# Substitutions in a minibinder against a HEPN domain protein

The target is a HEPN domain-containing protein from Mesorhizobium.

Target sequence: MKSEPPSLSEYDGMLGGARKNLTDAQKGLDPDSQFTLLYGAAHRLALAALRREGYRSDNRTSVFQALVHTVGTDKADIQIFLKAHNERNLSEYEGHTDIDAKLLANLIECTTRLEVSVGKLEPPEDDE

Starting binder sequence: SRAKKLFFILAEFFIISIKINIKEYLNSEDKSEKALKRLIFQIENEIKDTGKDMEDLIKEILQ

Here is the predicted structure of the unmutated complex.
């Protein structure tokens, strides 16, 4: 994780994009499309919280783990995000899309909680 | 410091994640080559990605 000053416009864009993905995931999509949107929303929310703290990382595992500090997210929820990340990586490695229905249900709940929690954070200032 | 907090969070998760993945593999009935490759792939990704981020944080802490 490298130090980088936060940006309000970047933060607002990440939240806006994540909220759109979360809304679109509720439009009766197939499980694979729903998983992709929820996972993308969760990642953008977690990254926005990390960027609010003045850090950048291209590693999604570290971004989710940082939620303990950046948001105060429960470790049980973080494990769901990490499992979702691992499932996405394994799907790309093996070339299949057998998303576990229980994981998808848990991801819906965890991502919804994360959006609420991030929405309560004070937005970053551009100069520090 | 924020860098120190983040470093120890990543270190704790790194250890926990490796232990959980190994326990799940050892407790599973599936000992196929595919199951082992999944375990190794997970461990390798964790080392590659988390290790880089922890290195960056240590460099900041030591400044």
């Amino acid at each position: 994780m490298k130090s980088e000053p936060p940006s309000l416009s970047e933060y607002d864009g990440m939240l806006g994009g994540a909220r759109k993905n979360l809304t679109d995931a509720q439009k009766g999509l197939d499980p694979d499309s729903q998983f992709t949107l929820l996972y993308g929303a969760a990642h953008r929310l977690a990254l926005a919280a990390l960027r609010r703290e003045g850090y950048r990382s291209d590693n999604r595992t570290s971004v989710f783990q940082a939620l303990v500090h950046t948001v105060g997210t429960d470790k049980a929820d973080i494990q769901i995000f990490l499992k979702a990340h691992n499932e996405r990586n394994l799907s790309e490695y093996e070339g299949h899309t057998d998303i576990d229905a229980k994981l998808l249900a848990n991801l819906i709940e965890c991502t919804t909680r994360l959006e609420v929690s991030v929405g309560k954070l004070e937005p970053p200032e551009d100069d520090e | 410091s924020r860098a120190k907090k983040l470093f120890f969070i990543l270190a704790e998760f790194f250890i926990i994640s490796i232990k959980i993945n190994i326990k799940e593999y050892l407790n599973s009935e599936d000992k196929s080559e595919k199951a082992l490759k999944r375990l190794i792939f997970q461990i390798e990704n964790e080392i590659k990605d988390t290790g880089k981020d922890m290195e960056d944080l240590i460099k900041e802490i030591l400044q």

Every structure and outcome here comes from computation rather than measurement.

## Trial 1: E60F

Does E60F help, hurt, or make no difference? It hurts predicted binding, so the starting sequence remains the working design. On the binder's second helix, E60 lies against target Y55 and hydrogen-bonds to it. Phenylalanine cannot make that bond, which may explain the loss, but the variant's placement is too uncertain to reveal its contacts.

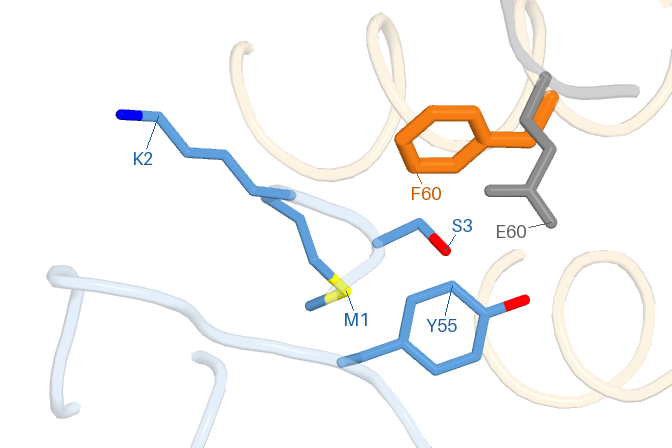
E60F near target K2 and Y55, with the old side chain in gray, the new one in orange and target residues in blue. Dashes in these pictures mark polar contacts in a single prediction; some don't hold up in repeat predictions, and the text doesn't count them.

## Trial 2: D49E

Is the D49E variant a stronger binder? No, it is predicted to bind about as well, and it is set aside. Both residues at this second-helix position bond through their backbone to target N59. The longer glutamate also rests against N59 and hydrogen-bonds to target T61 and H85, yet these additions bring no clear benefit here.

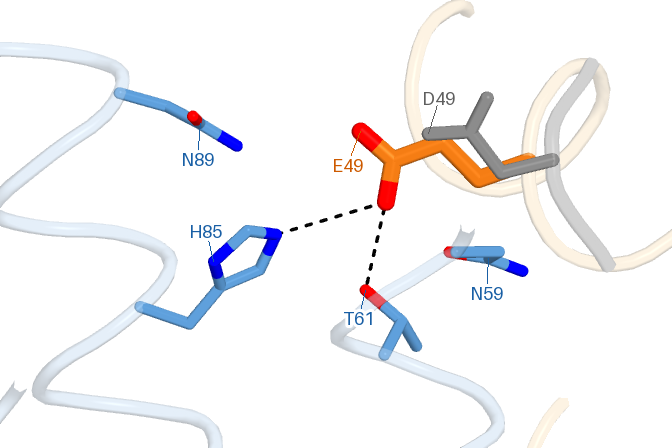
D49E beside target N59, T61 and H85.

## Trial 3: R38Q

If the budget covers only variants that improve binding, does R38Q qualify? It doesn't; predicted binding is flat, and R38 stays. In this design the arginine, on the second helix, has no consistent partner, and glutamine only grazes target L90 and E94. There seems to be little to lose or gain.

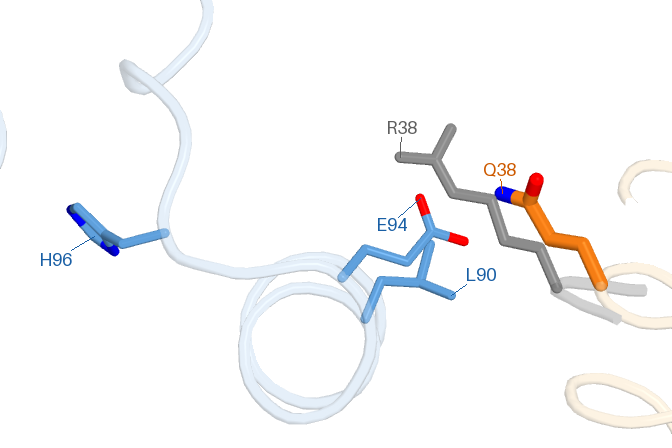
R38Q with target L90, E94 and H96.

## Trial 4: F13M

Is the effect of F13M on affinity enhancing, neutral, or detrimental? It is predicted to be strongly enhancing, and this variant becomes the working design. On the first helix, F13 sits against target Q65, V68, I78 and L82. Methionine keeps the first three and exchanges L82 for K75.

Farther along the helix, binder I16 now meets target K75, I20 meets target Q79, and E24 forms a salt bridge with target K83, while binder L6, I9 and L10 each give up a contact. A flexible side chain may let this stretch of helix settle where the rigid ring holds it away.

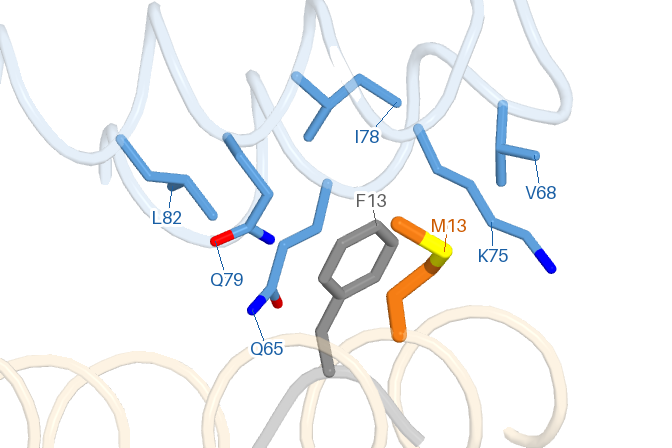
F13M among target Q65, V68, K75, I78 and L82.

## Trial 5: D49E

With M13 in the binder, does D49E help, hurt, or do neither? It helps predicted binding and is carried forward. Aspartate touches target N59 and T61 and hydrogen-bonds to T61. Glutamate, one carbon longer, keeps these and adds bonds to target H85 and the backbone of R60 and T61. Since the same substitution is neutral in trial 2, its reach apparently pays off only with the binder seated as M13 allows.

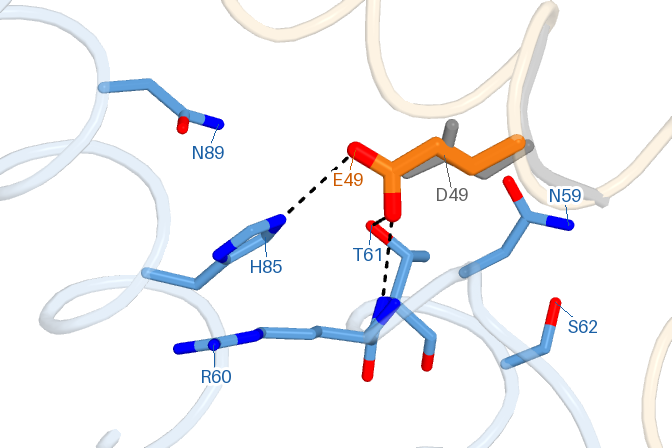
D49E with target N59, R60, T61 and H85.

## Trial 6: L10S

Does L10S make a stronger binder? No, it is predicted to be far weaker, so L10 stays. This first-helix leucine rests on target S62, whereas serine only brushes target Q65. The small polar side chain probably leaves unfilled space between the proteins.

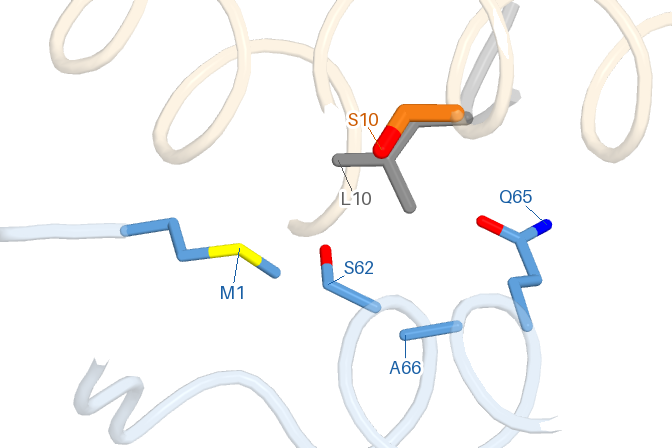
L10S near target M1, S62, Q65 and A66.

## Trial 7: E46Y

Does E46Y earn a place in a budget reserved for improvements? It doesn't; computed binding falls sharply, and E46 is retained. The glutamate, on the second helix, lies against target T61. Tyrosine finds no lasting contact, and the binder shifts, with K5 leaving target H69 and F41 leaving target L90 and Y93. The bulky ring may not fit the original arrangement.

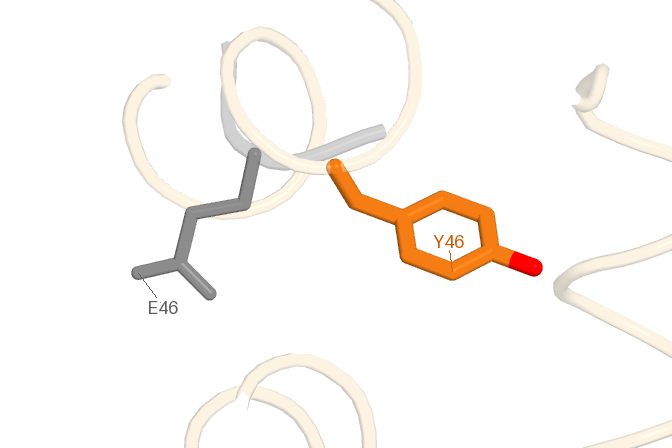
E46Y with the old binder laid onto the new pose, and no target residue close enough to be drawn.

## Trial 8: I20F

How should I20F be classed: enhancing, neutral, or detrimental? It is neutral for predicted affinity, and the working design keeps I20. Either side chain at this first-helix position contacts only target Q79, suggesting that the larger ring finds no additional surface to cover.

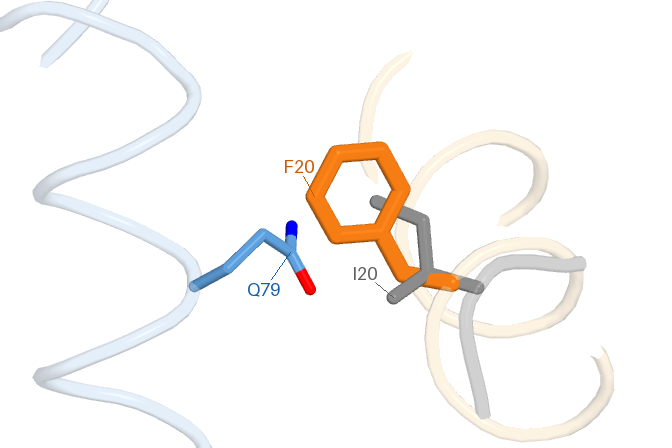
I20F beside target Q79.

## Trial 9: L10E

Is L10E helpful, harmful, or neutral? It is very harmful to predicted binding and is dropped. Glutamate preserves leucine's contact with target S62 and adds hydrogen bonds to S62 and the backbone of target A66. Burying a charge means stripping away its water, however, and the new bonds probably fail to repay that cost.

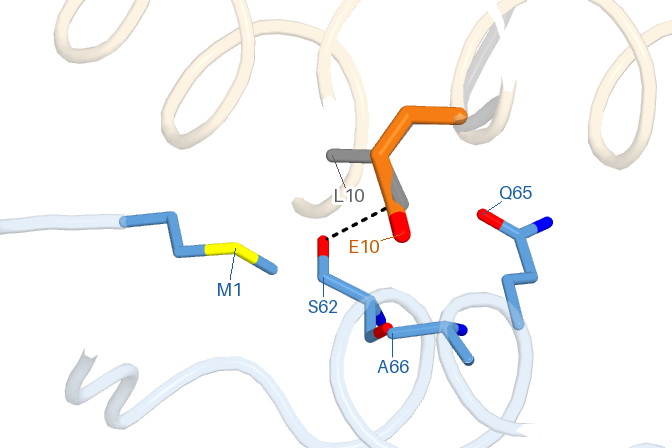
L10E among target M1, S62, Q65 and A66.

## Trial 10: E12Y/F41W/Q42R

Is E12Y/F41W/Q42R a stronger binder? No, it is modelled as much weaker, and none of the three is kept. On the first helix, Y12 replaces a salt bridge to target K75 with a hydrogen bond and packing. On the second, F41 covers target N89, L90 and Y93, while W41 reaches only L90. Binder R42 still touches target N86 but lacks glutamine's hydrogen bond to it. Any of these losses could matter, and the trial cannot separate them.

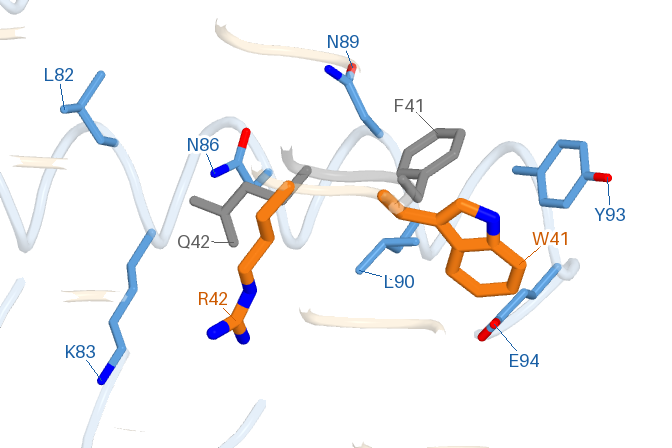
F41W and Q42R near target N86, N89, L90 and Y93.

## Trial 11: K52E

With funds only for better binders, does K52E make the cut? It doesn't; expected binding is about level, so K52 remains. The second-helix lysine skims target M1 and N59, and glutamate makes a hydrogen bond to N59. That even a charge reversal matters so little suggests a peripheral position.

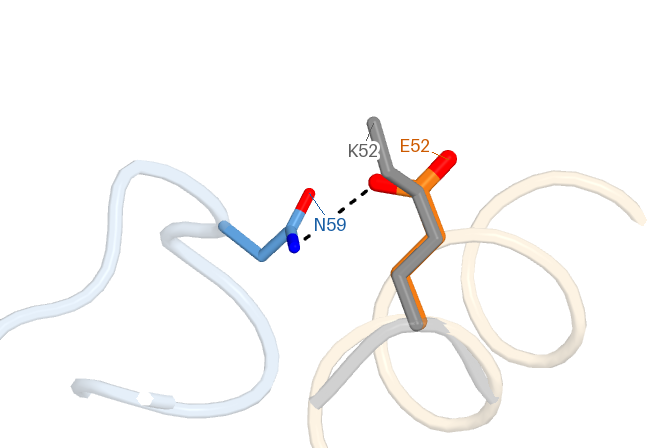
K52E beside target N59.

## Trial 12: M13F/E46V/E49D

Is M13F/E46V/E49D enhancing, neutral, or detrimental? It is severely detrimental to predicted affinity, and the working design stands. F13 trades target K75 for L82, and binder I16, I20 and E24 lose their partners. V46 lacks glutamate's contact with target T61, while D49 gives up the hydrogen bonds to target R60, T61 and H85. Two earlier gains are undone at once, though each substitution's share of the loss is unknown.

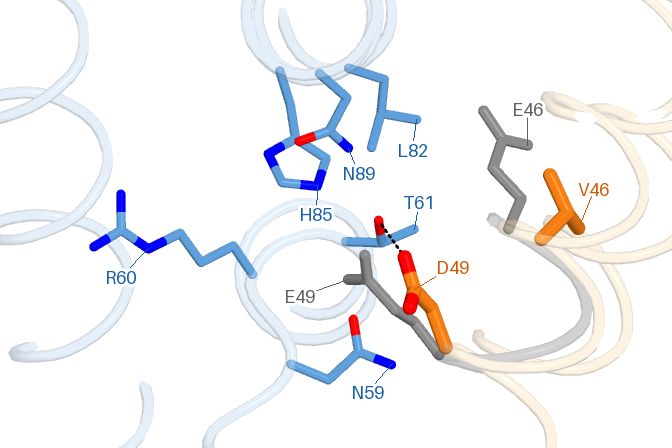
E49D and E46V with target N59, R60, T61 and H85.

## Trial 13: L10N

Does L10N help, hurt, or leave things level? It hurts modelled binding and is not adopted. Asparagine is near leucine in size but polar, and it replaces firm contact with target S62 by glancing ones with target M1, S62, Q65 and A66. Size alone seems insufficient here.

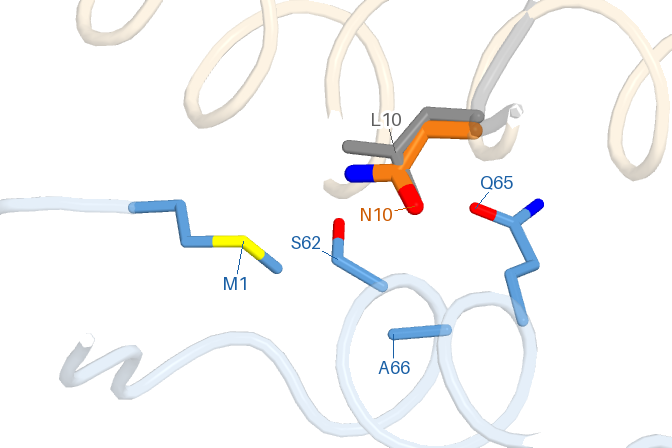
L10N with target M1, S62, Q65 and A66.

## Trial 14: L6F/F14L/Q42V

Does L6F/F14L/Q42V bind more strongly? Yes, it is predicted to, and all three substitutions enter the working design. On the first helix, L6 touches target M1 and Y55; phenylalanine keeps both and extends to target L50, E53, A66, H69 and T70. Binder position 14 hardly reaches target Q65 with either residue. V42 loses glutamine's hydrogen bond to target N86 but lies against both N86 and L90, and binder E46 now bonds to N86.

The ring's broad coverage is a plausible source of the gain, but no substitution is tested alone, so the credit belongs to the set.

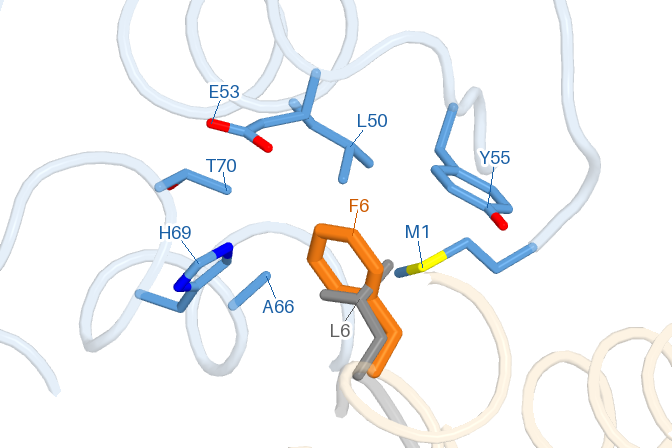
L6F among target M1, L50, E53, Y55, A66, H69 and T70.

## Trial 15: E46V

Would E46V qualify for a budget limited to gains in binding? It wouldn't; predicted binding drops steeply, and E46 stays. Glutamate now both rests on target T61 and hydrogen-bonds to target N86. The variant has no reliable placement, so its contacts cannot be read. Together with the tyrosine result, this suggests a need for a flexible polar side chain that short, branched valine cannot meet.

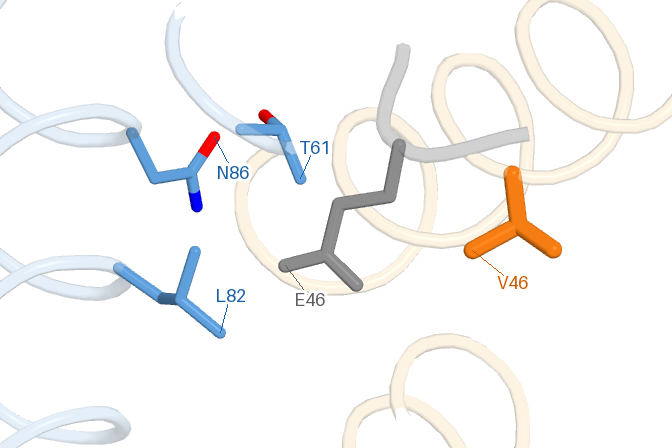
E46V near target T61, L82 and N86.

## Trial 16: L10H

Where does L10H fall: enhancing, neutral, or detrimental? Its computed effect is neutral, so leucine remains. Histidine retains leucine's packing against target M1 and S62 and adds a hydrogen bond to target Q65. Bulky and mostly uncharged, it may fill the space better than serine or asparagine while avoiding the cost of burying glutamate.

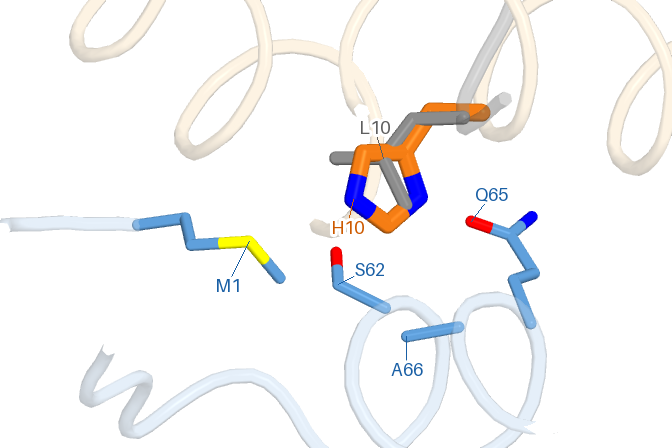
L10H beside target M1, S62 and Q65.

## Trial 17: R2F/F6M/E60M

How does R2F/F6M/E60M rate: helpful, harmful, or neutral? It is neutral in the prediction and is not carried forward. At the start of the first helix, F2 loses arginine's bond to the backbone of target E53 but keeps target Y55 and adds M1 and H69. M6 covers less than phenylalanine, holding only target M1, A66 and H69. M60 lies against target K2 and Y55 without glutamate's hydrogen bond, and binder D56 gains a salt bridge to target K2. Gains and losses may cancel, and the bond from E60 appears dispensable in this combination.

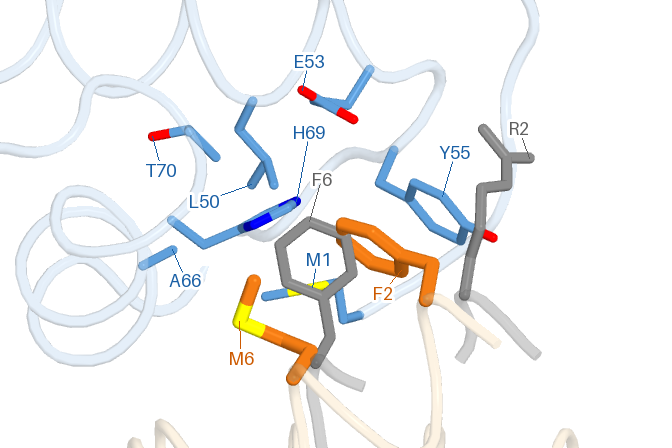
F6M and R2F with target M1, E53, Y55, A66 and H69.

## The final design and what the target favors

The best design is that of trial 14, carrying L6F/F13M/F14L/Q42V/D49E. It is predicted to bind far better than the start, and its interface is modelled with confidence.

Final sequence: SRAKKFFFILAEMLIISIKINIKEYLNSEDKSEKALKRLIFVIENEIKETGKDMEDLIKEILQ

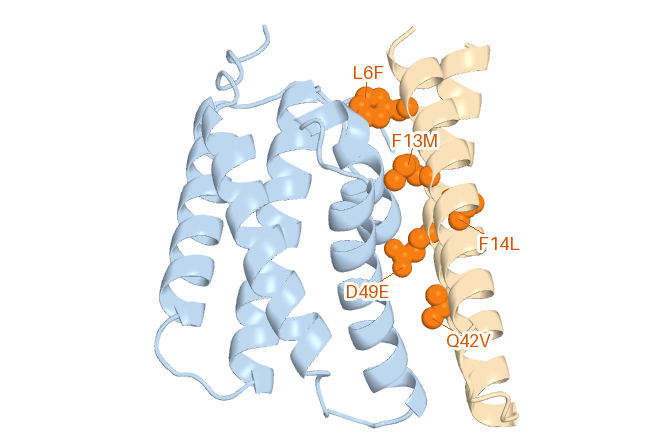
The whole final complex, with the target in pale blue, the binder in pale orange and side chains that differ from the start as orange spheres.

On the binder's first helix, the predictions favor side chains that fit closely. Flexible methionine does far better than phenylalanine at position 13, against target Q65, V68, K75 and I78. Position 10 prefers leucine and tolerates histidine, while serine, asparagine and glutamate are disfavored. Phenylalanine at 6 covers the patch around target Y55 and H69, although its benefit is seen only alongside binder L14 and V42.

On the second helix, the predictions favor polar reach: glutamate at 46, facing target T61 and N86, and, with M13 present, glutamate at 49, bonding to target R60, T61 and H85. Tyrosine and valine at 46 are best avoided, as are phenylalanine at 60 and the combination E12Y/F41W/Q42R. Binder D53 bonds extensively around target S57 and S62 but is untested, and the substitutions tried at 20, 38 and 52 matter little. Throughout, an added hydrogen bond is no guarantee of better predicted binding; the side chain's shape and charge must also suit its place.